Q: One histidine gives this site its character: it lies in a helix and offers a binder both a ring to pack against and a polar edge. The target is DUF4145 domain-containing protein, and the binder is a nanobody, each numbered sequentially along its own chain.
Target: MDKPFLINAAKNLANSNQPAPSTYVSILEFLRIYAGEKSSFYKQVNNFKNSHEHNAALAKMILKGFITFLENGLTDGISIERKAQMDVVSDILEQANQLLDTKGVHSAAACVLIGASLEEFLRNWVEDKNLDLGNLKPGIDTYTKILKEAELITKQDFKDITSWAGLRNHAAHGEWDLVCDKSKISLMLQGVNLFLRKYST
Starting nanobody: EVQLVESGGGLVQAGESLRLSCAASGSISDFNSSGWYRQPPGKQREGVAAIFGEDDISYAESVKGRFAISKANAKNTVYLQMNSLRPEDTAVYYCKVALDGDEYWGQGTQVTVSS

Co-folded model of the target and the binder:
Amino acid sequence: MDKPFLINAAKNLANSNQPAPSTYVSILEFLRIYAGEKSSFYKQVNNFKNSHEHNAALAKMILKGFITFLENGLTDGISIERKAQMDVVSDILEQANQLLDTKGVHSAAACVLIGASLEEFLRNWVEDKNLDLGNLKPGIDTYTKILKEAELITKQDFKDITSWAGLRNHAAHGEWDLVCDKSKISLMLQGVNLFLRKYST
Amino acid sequence: EVQLVESGGGLVQAGESLRLSCAASGSISDFNSSGWYRQPPGKQREGVAAIFGEDDISYAESVKGRFAISKANAKNTVYLQMNSLRPEDTAVYYCKVALDGDEYWGQGTQVTVSS
Repeated sequence: MDKPFLINAAKNLANSNQPAPSTYVSILEFLRIYAGEKSSFYKQVNNFKNSHEHNAALAKMILKGFITFLENGLTDGISIERKAQMDVVSDILEQANQLLDTKGVHSAAACVLIGASLEEFLRNWVEDKNLDLGNLKPGIDTYTKILKEAELITKQDFKDITSWAGLRNHAAHGEWDLVCDKSKISLMLQGVNLFLRKYST
Repeated sequence: EVQLVESGGGLVQAGESLRLSCAASGSISDFNSSGWYRQPPGKQREGVAAIFGEDDISYAESVKGRFAISKANAKNTVYLQMNSLRPEDTAVYYCKVALDGDEYWGQGTQVTVSS
């Protein structure tokens, strides 16, 4: 495994000047291979429904979040302790915070990054508890429903995550007019941070 | 499997109000978003207003302060109150509900605002 070369390749891809369709496809394939088809990183990028330019921009942001995941060694295939996963998710959420403070960056970028991080946390939680999806489609709403039915999250947690999932989906699907309020996405970020800390023991 | 039917569109003068309704054949509380979209003549469909989860509301900048979205879960209905209408609000208005990437759209209702 040439992890430093993989990380460097990912960084070059995230900063490439390729045309938007080529950038999107390259990032999607990279995430498919190295994040996996079941990961929130791949699934979110695969479901983008924006212009070519917006898809490429959002895919670059997701890839940058995944680079942090790679840099912290969370690809070894051995069960990772929840605290280690939490530290990586917290670092990715801090990246989302920096995006919100950056002039000229649409809040949709932070929104998709927050959503991917939250979904990955929920997916790992469902797997750690050996909870069965049955015939349900993998996704943030499915994981949340399963965790609520298992009484691992509260009714209020369910309501909060449902709102955050809706915001993320709109950012991913090109409905940027409806996720343009940076204050709203900042509140989403704060809420997700509190949720993750509540369950990080 | 959910069907959405919009009503309340029509022809109005600039400055007037309209209230759109979207009746769902199933429970709208099962979805993580519900909202209104519009397609102006010769343009792409654009978002107008959405409710995320129970009560987290967003508006497009062009309609803030003039439009109000609401829903009545007991009636499985989503509303759009449109005040101070302008000619540029002329469009086919569509209702949508969504969950986890699955989207359900209504047929649309025409709103025409004349000067």
How does the nanobody meet that residue?

A: The histidine is the target's H170. The binder's Y37 hydrogen-bonds to it and F52 packs on it. Around this centre, binder D56 pairs its charge with target K184, K96 with E175, and D102 with K137. Binder N32, L99 and D100 sit near target D141. All of this is computed, not measured: the complexes are predicted structures, and each edit's effect on binding is judged from how good the modelled interface looks. Whether any of these designs really binds is unknown.

Q: Take a mutant with three edits: S to Q at position 33, A to S at position 50 and D to W at position 102. What happens?

A: S33 and A50 only graze H170, with A50 also near L178, while D102 holds the salt bridge to K137. The mutant is predicted to bind much worse, so the starting design remains the running best. The model gives no trustworthy placement for the new side chains. Tryptophan has no charge to pair with K137, which may contribute, but the three edits can't be separated.

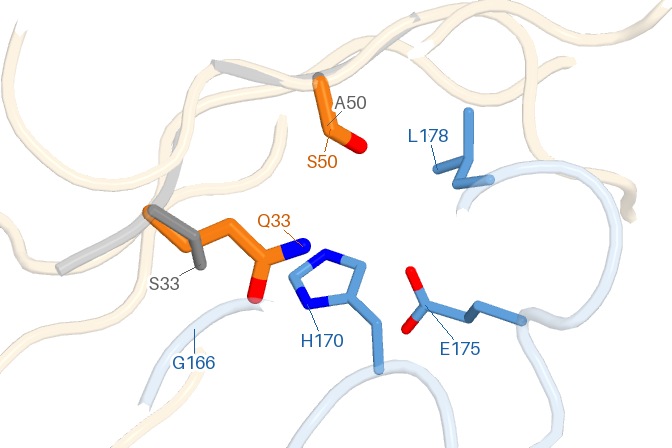
S to Q at position 33 and A to S at position 50, laid onto the starting design's pose near target G166, H170, E175 and L178, with old side chains gray, new ones orange and target residues blue. The close-ups each come from a single predicted structure, whose polar contacts are dashed; a bond that most other predictions lack is treated as absent in the text.

Q: And G to F at position 101, alone?

A: G101, in CDR3, has slight contact with the target's K49, N169 and H173. The edit brings a large predicted gain and is carried forward. F101 packs on Q44, N47, R168, N169 and H173. The likely reason is size: a broad aromatic side chain covers surface that glycine, with no side chain, leaves open.

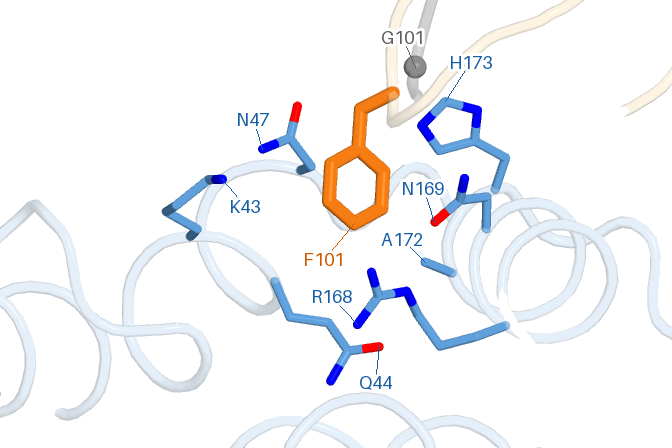
G to F at position 101, with target K43, Q44, N47, R168, N169, A172 and H173.

Q: Next door, what does D to G at position 100 do?

A: In the running best, D100 forms a salt bridge with K137, and its backbone hydrogen-bonds to D141 and N169. Without that side chain, predicted binding is far weaker, and D100 stays. G100 keeps both backbone bonds but loses the salt bridge, and binder N32 no longer packs on D141. Losing the charged partner for K137 probably matters.

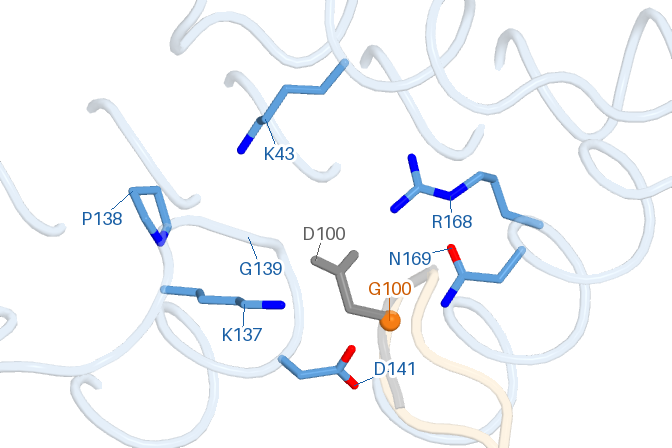
D to G at position 100, with target K43, K137, P138, G139, D141, R168 and N169.

Q: Try S to R at position 33, F to L at position 52 and D to N at position 56 together.

A: S33 just brushes H170. F52 packs on S163, G166, L167, H170 and V179, and D56 bonds to S163 and pairs with K184. Predicted affinity hardly moves, so none of the three is kept. R33 forms a salt bridge with D141 and packs on A165 and G166. L52 keeps most of the packing but loses V179, and N56 keeps S163 but not the K184 salt bridge. One charge pair gained may offset the one lost.

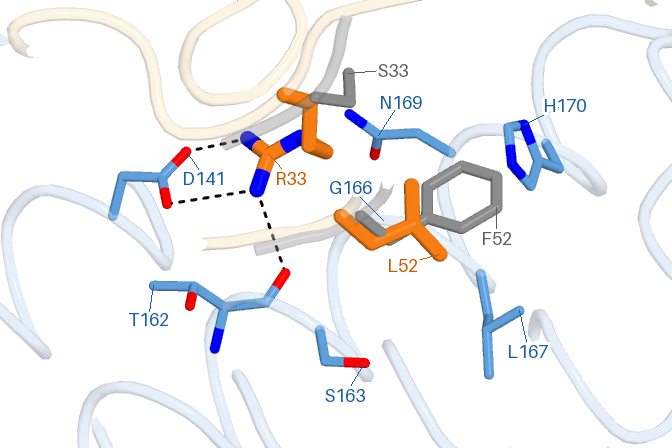
S to R at position 33 and F to L at position 52, with target D141, T162, S163, G166, L167, N169 and H170.

Q: What about F to Y at position 31?

A: F31, in CDR1, has no lasting contact with the target. The modelled interaction is essentially unchanged, and the running best keeps F31. Y31 finds no steady partner either, which fits the flat result.

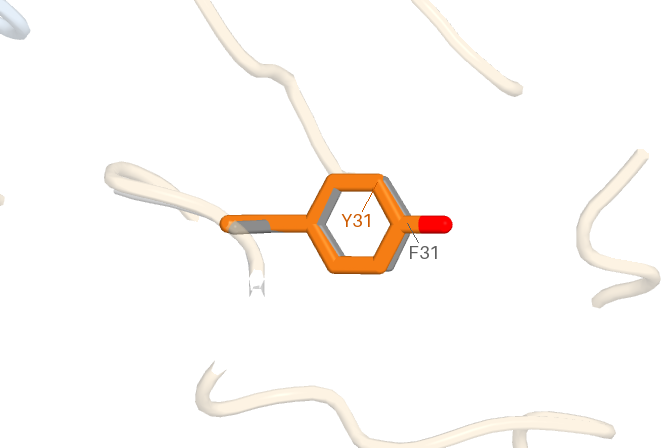
F to Y at position 31, with no target residue close enough to be drawn.

Q: Now I to R at position 57, L to R at position 99 and D to N at position 102.

A: I57 lightly touches K184, L99 packs on D141, and D102 pairs with K137. This mutant is expected to reduce affinity, and the running best stands. R57 still only skims K184, R99 still packs on D141, and N102 has no steady contact. Neutral asparagine can't replace the salt bridge to K137, a plausible cause, though the arginines may share the blame.

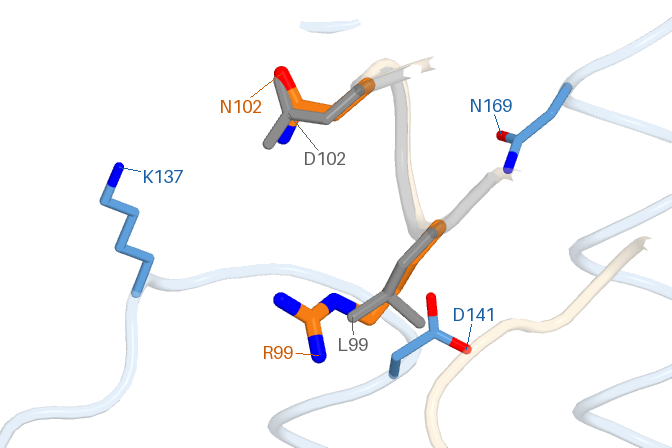
L to R at position 99 and D to N at position 102, with target K137, D141 and N169.

Q: Combine F to Y at position 31, D to I at position 56 and L to S at position 99.

A: F31 touches nothing steadily, D56 bonds to S163 and pairs with K184, and L99 packs on D141. The mutant is predicted to bind better, and all three edits join the running best. I56 packs on S163 and L167, giving up the K184 salt bridge. Y31 grazes T162, and S99 grazes D141 and N169. Nearby, N32 now packs on A165 and G166. Greasy contact between I56 and L167 may help. Y31 was neutral alone, but the shares of I56 and S99 are unknown.

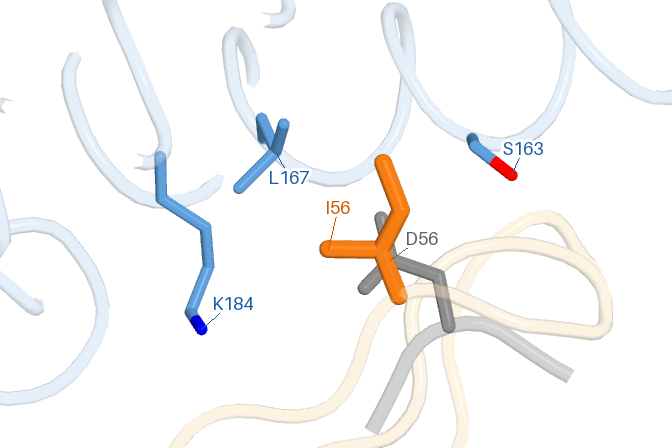
D to I at position 56, with target S163, L167 and K184.

Q: In CDR2, how do F to T at position 52, S to F at position 58 and Y to F at position 59 fare?

A: F52 packs on S163, G166, L167 and H170, and its backbone bonds to S163. S58 hydrogen-bonds to the backbone of L178, and Y59 skims D177 and L178. A large predicted loss follows, and nothing is carried forward. The model can't place the edited side chains reliably. Threonine offers less surface than phenylalanine, and F58 has no hydroxyl for the L178 bond; either could hurt.

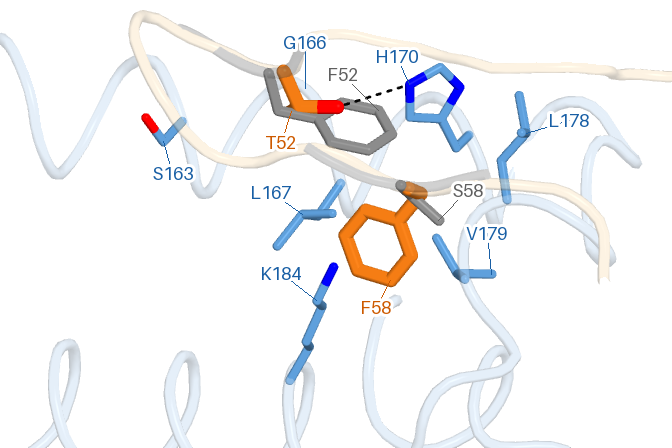
F to T at position 52 and S to F at position 58, with target S163, G166, L167, H170, L178, V179 and K184.

Q: Consider N to Y at position 32, F to S at position 52 and D to H at position 100.

A: N32 bonds to D141 and packs on T162, A165 and G166, while F52 covers the S163 to H170 stretch. D100 now hydrogen-bonds to N169 and to the backbone of I140 and D141, despite its like charge near D141. The modelled interaction gets much weaker, and the running best is unchanged. Y32 packs on I140, D141, T162 and A165. S52 bonds around S163 and L167 but packs only on G166, and H100 bonds to R168 instead of its old partners. Lost packing at position 52 is one likely cause among three edits.

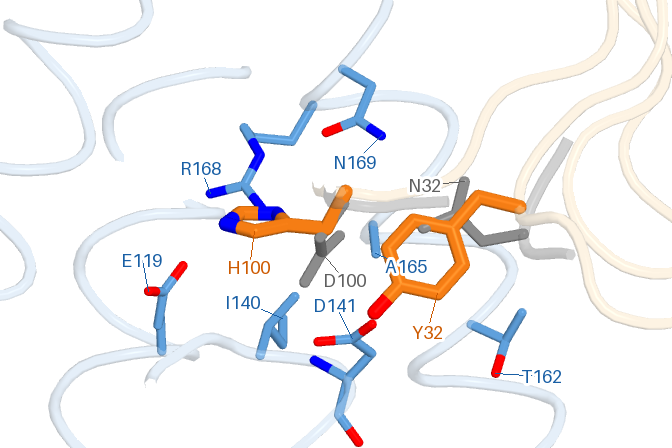
N to Y at position 32 and D to H at position 100, with target E119, I140, D141, T162, A165, R168 and N169.

Q: Is E to D at position 54 any different?

A: E54 barely reaches S163. Predicted binding is about level, and E54 stays for now. D54 skims S163 and K159. The charge is the same and the contact slight in both, so little change is unsurprising.

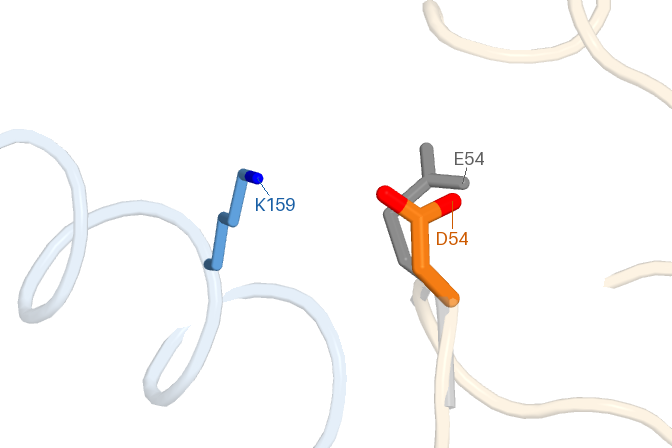
E to D at position 54, with target K159.

Q: What of Y to L at position 59, S to N at position 99 and F to I at position 101?

A: Y59 grazes D177 and L178, and S99 grazes D141 and N169. F101, which has shifted since it was introduced, packs on K137, P138 and G139. The result is a predicted loss, and all three edits are dropped. L59 touches only L178, N99 touches what S99 did, and I101 packs on K137 alone. The smaller, non-aromatic isoleucine covers less surface, which probably contributes.

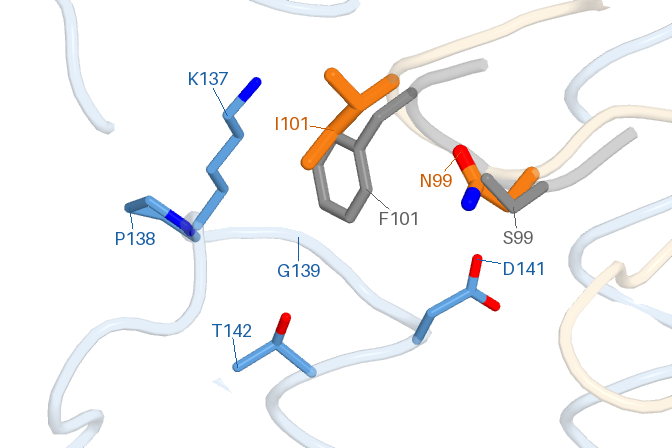
S to N at position 99 and F to I at position 101, with target K137, P138, G139, D141 and T142.

Q: S to R at position 33 appeared earlier in a group. What does it do alone on the running best?

A: S33 still has only a light touch on H170. Here the edit is predicted to bind far worse, and S33 remains. No dependable pose emerges, so the contacts don't explain the loss. Arginine's bulk may be hard to fit, although it was tolerated earlier beside L52 and N56.

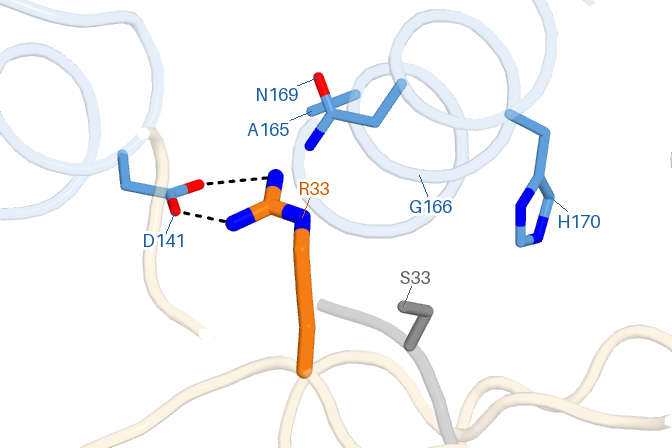
S to R at position 33, with target D141, A165, G166, N169 and H170.

Q: Try Y to S at position 31, F to S at position 52 and D to H at position 55.

A: Y31 brushes T162, F52 packs on S163, G166, L167 and H170, and D55 hydrogen-bonds to S163. Predicted binding is weaker, so the running best holds. S31 still brushes T162, S52 no longer packs on H170, and H55 loses its bond to S163. Binder S33 gains a bond to H170 while Y37 loses one. The smaller side chain at position 52 may matter, but the edits aren't isolated.

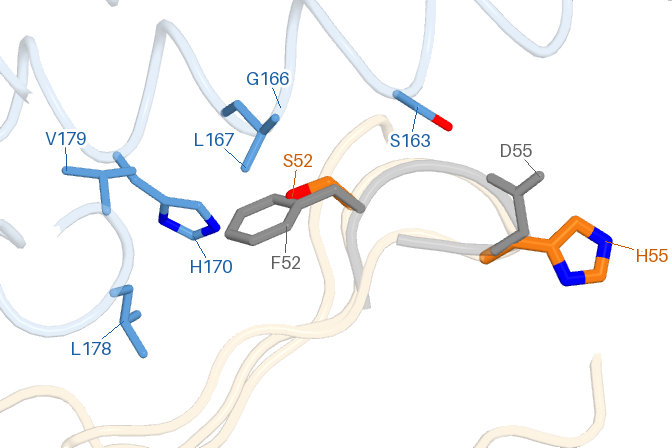
F to S at position 52 and D to H at position 55, with target S163, G166, L167, H170, L178 and V179.

Q: And F to N at position 52, G to S at position 53 and D to N at position 100?

A: F52 has the same packing role, G53 skims T162 and S163, and D100 bonds to N169 and around I140 and D141. The mutant is expected to reduce affinity sharply, and none of it is retained. With no reliable placement, the contacts can't say which edit is to blame. Swapping a large aromatic for polar asparagine at position 52 is a reasonable suspect.

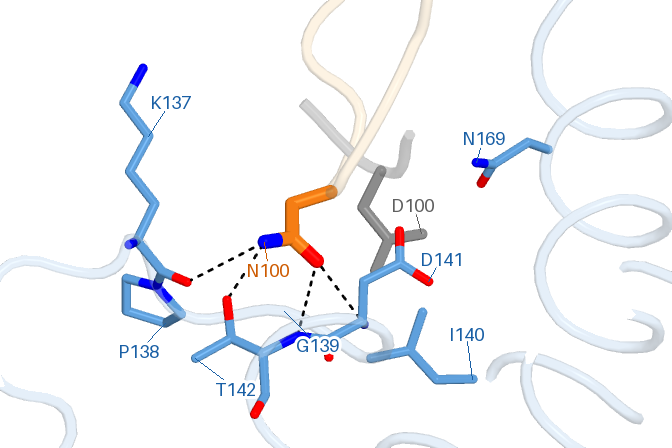
D to N at position 100, with target K137, P138, G139, I140, D141, T142 and N169.

Q: Now E to D at position 54, I to T at position 57 and D to S at position 100.

A: E54 grazes S163, I57 bonds to K184 through its backbone, and D100 has the bonds just described, with its negative charge close to D141. This mutant is expected to enhance affinity, and all three edits are carried forward. D54 and T57 keep the old contacts. S100 bonds to D141 and N169 through its side chain and to D141 through its backbone. Serine probably helps by removing the like charge while keeping a polar side chain, which glycine lacked. D54 was neutral alone; T57's share is unresolved.

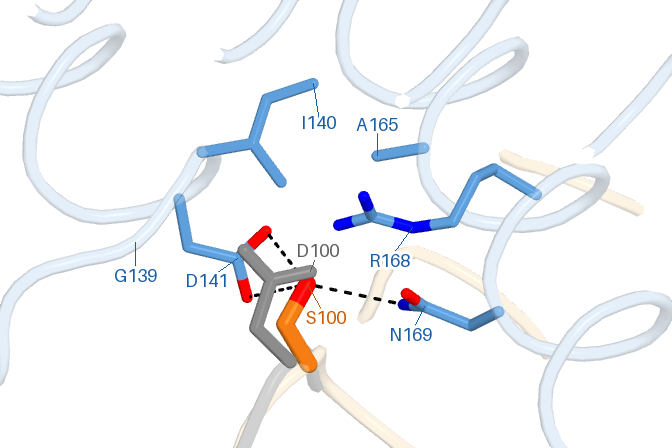
D to S at position 100, with target G139, I140, D141, A165, R168 and N169.

Q: What follows from Y to F at position 31, S to K at position 33 and G to K at position 53?

A: Y31 skims T162, S33 skims H170, and G53 skims T162 and S163. Predicted binding is far weaker, and the running best stays as it is. The model finds no convincing position for the new side chains, so the cause isn't visible. Two long, charged lysines replacing small residues may crowd the site.

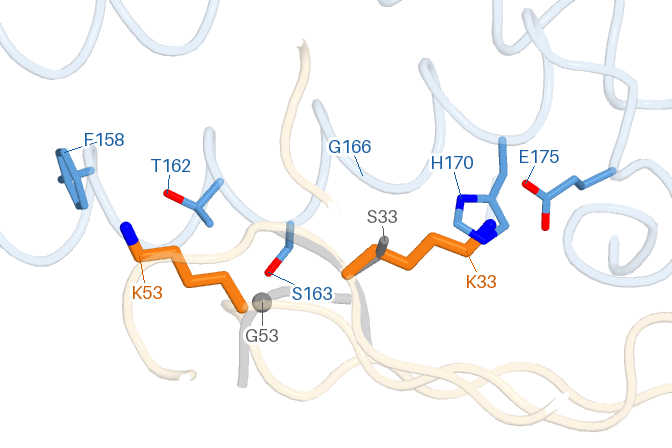
S to K at position 33 and G to K at position 53, laid onto the running best's pose near target F158, T162, S163, G166, H170 and E175.

Q: Which design is best overall, and what does it carry?

A: It is the mutant that brought in D54, T57 and S100, on top of F101, Y31, I56 and S99. It is predicted to bind far better than the starting design.
Best design: EVQLVESGGGLVQAGESLRLSCAASGSISDYNSSGWYRQPPGKQREGVAAIFGDDITSYAESVKGRFAISKANAKNTVYLQMNSLRPEDTAVYYCKVASSFDEYWGQGTQVTVSS

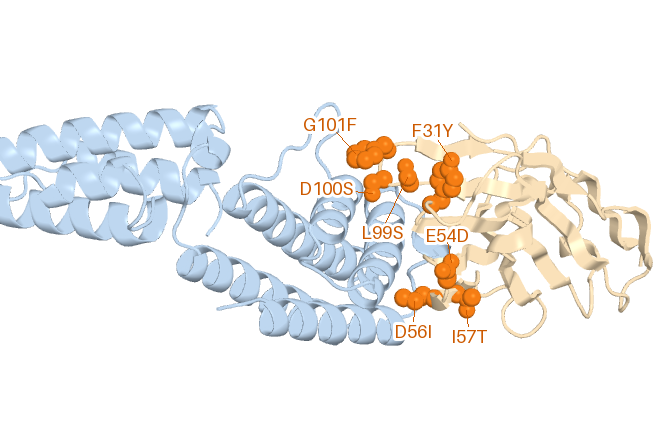
The whole complex, with the target pale blue, the binder pale orange and the side chains that differ from the start shown as orange spheres.

Q: So what does this target want from a binder?

A: The predictions favor a large aromatic at position 101, the clearest lesson, since glycine to phenylalanine gained strongly alone. Phenylalanine is also the safest choice at position 52, over S163, G166, L167 and H170: leucine was tolerated in a group, while threonine, serine and asparagine appeared only in losing groups. Near D141, position 100 seems to want a small polar side chain. Serine came with a gain, and glycine alone lost heavily while aspartate was still paired with K137.

Position 56 can be hydrophobic against L167, and position 99 can be a small serine, though those two edits arrived together. Keep position 33 small, because arginine alone lost badly in the later design. Y37, K96 and S58 hold steady contacts with H170, E175 and L178 and are worth preserving; of these, only S58 was edited, in a losing group. Positions 31 and 54 matter little for the conservative swaps tried alone. Avoid adding long charged side chains at positions 33 and 53, and be wary of removing the charge at position 102, though the evidence at 53 and 102 comes only from grouped edits.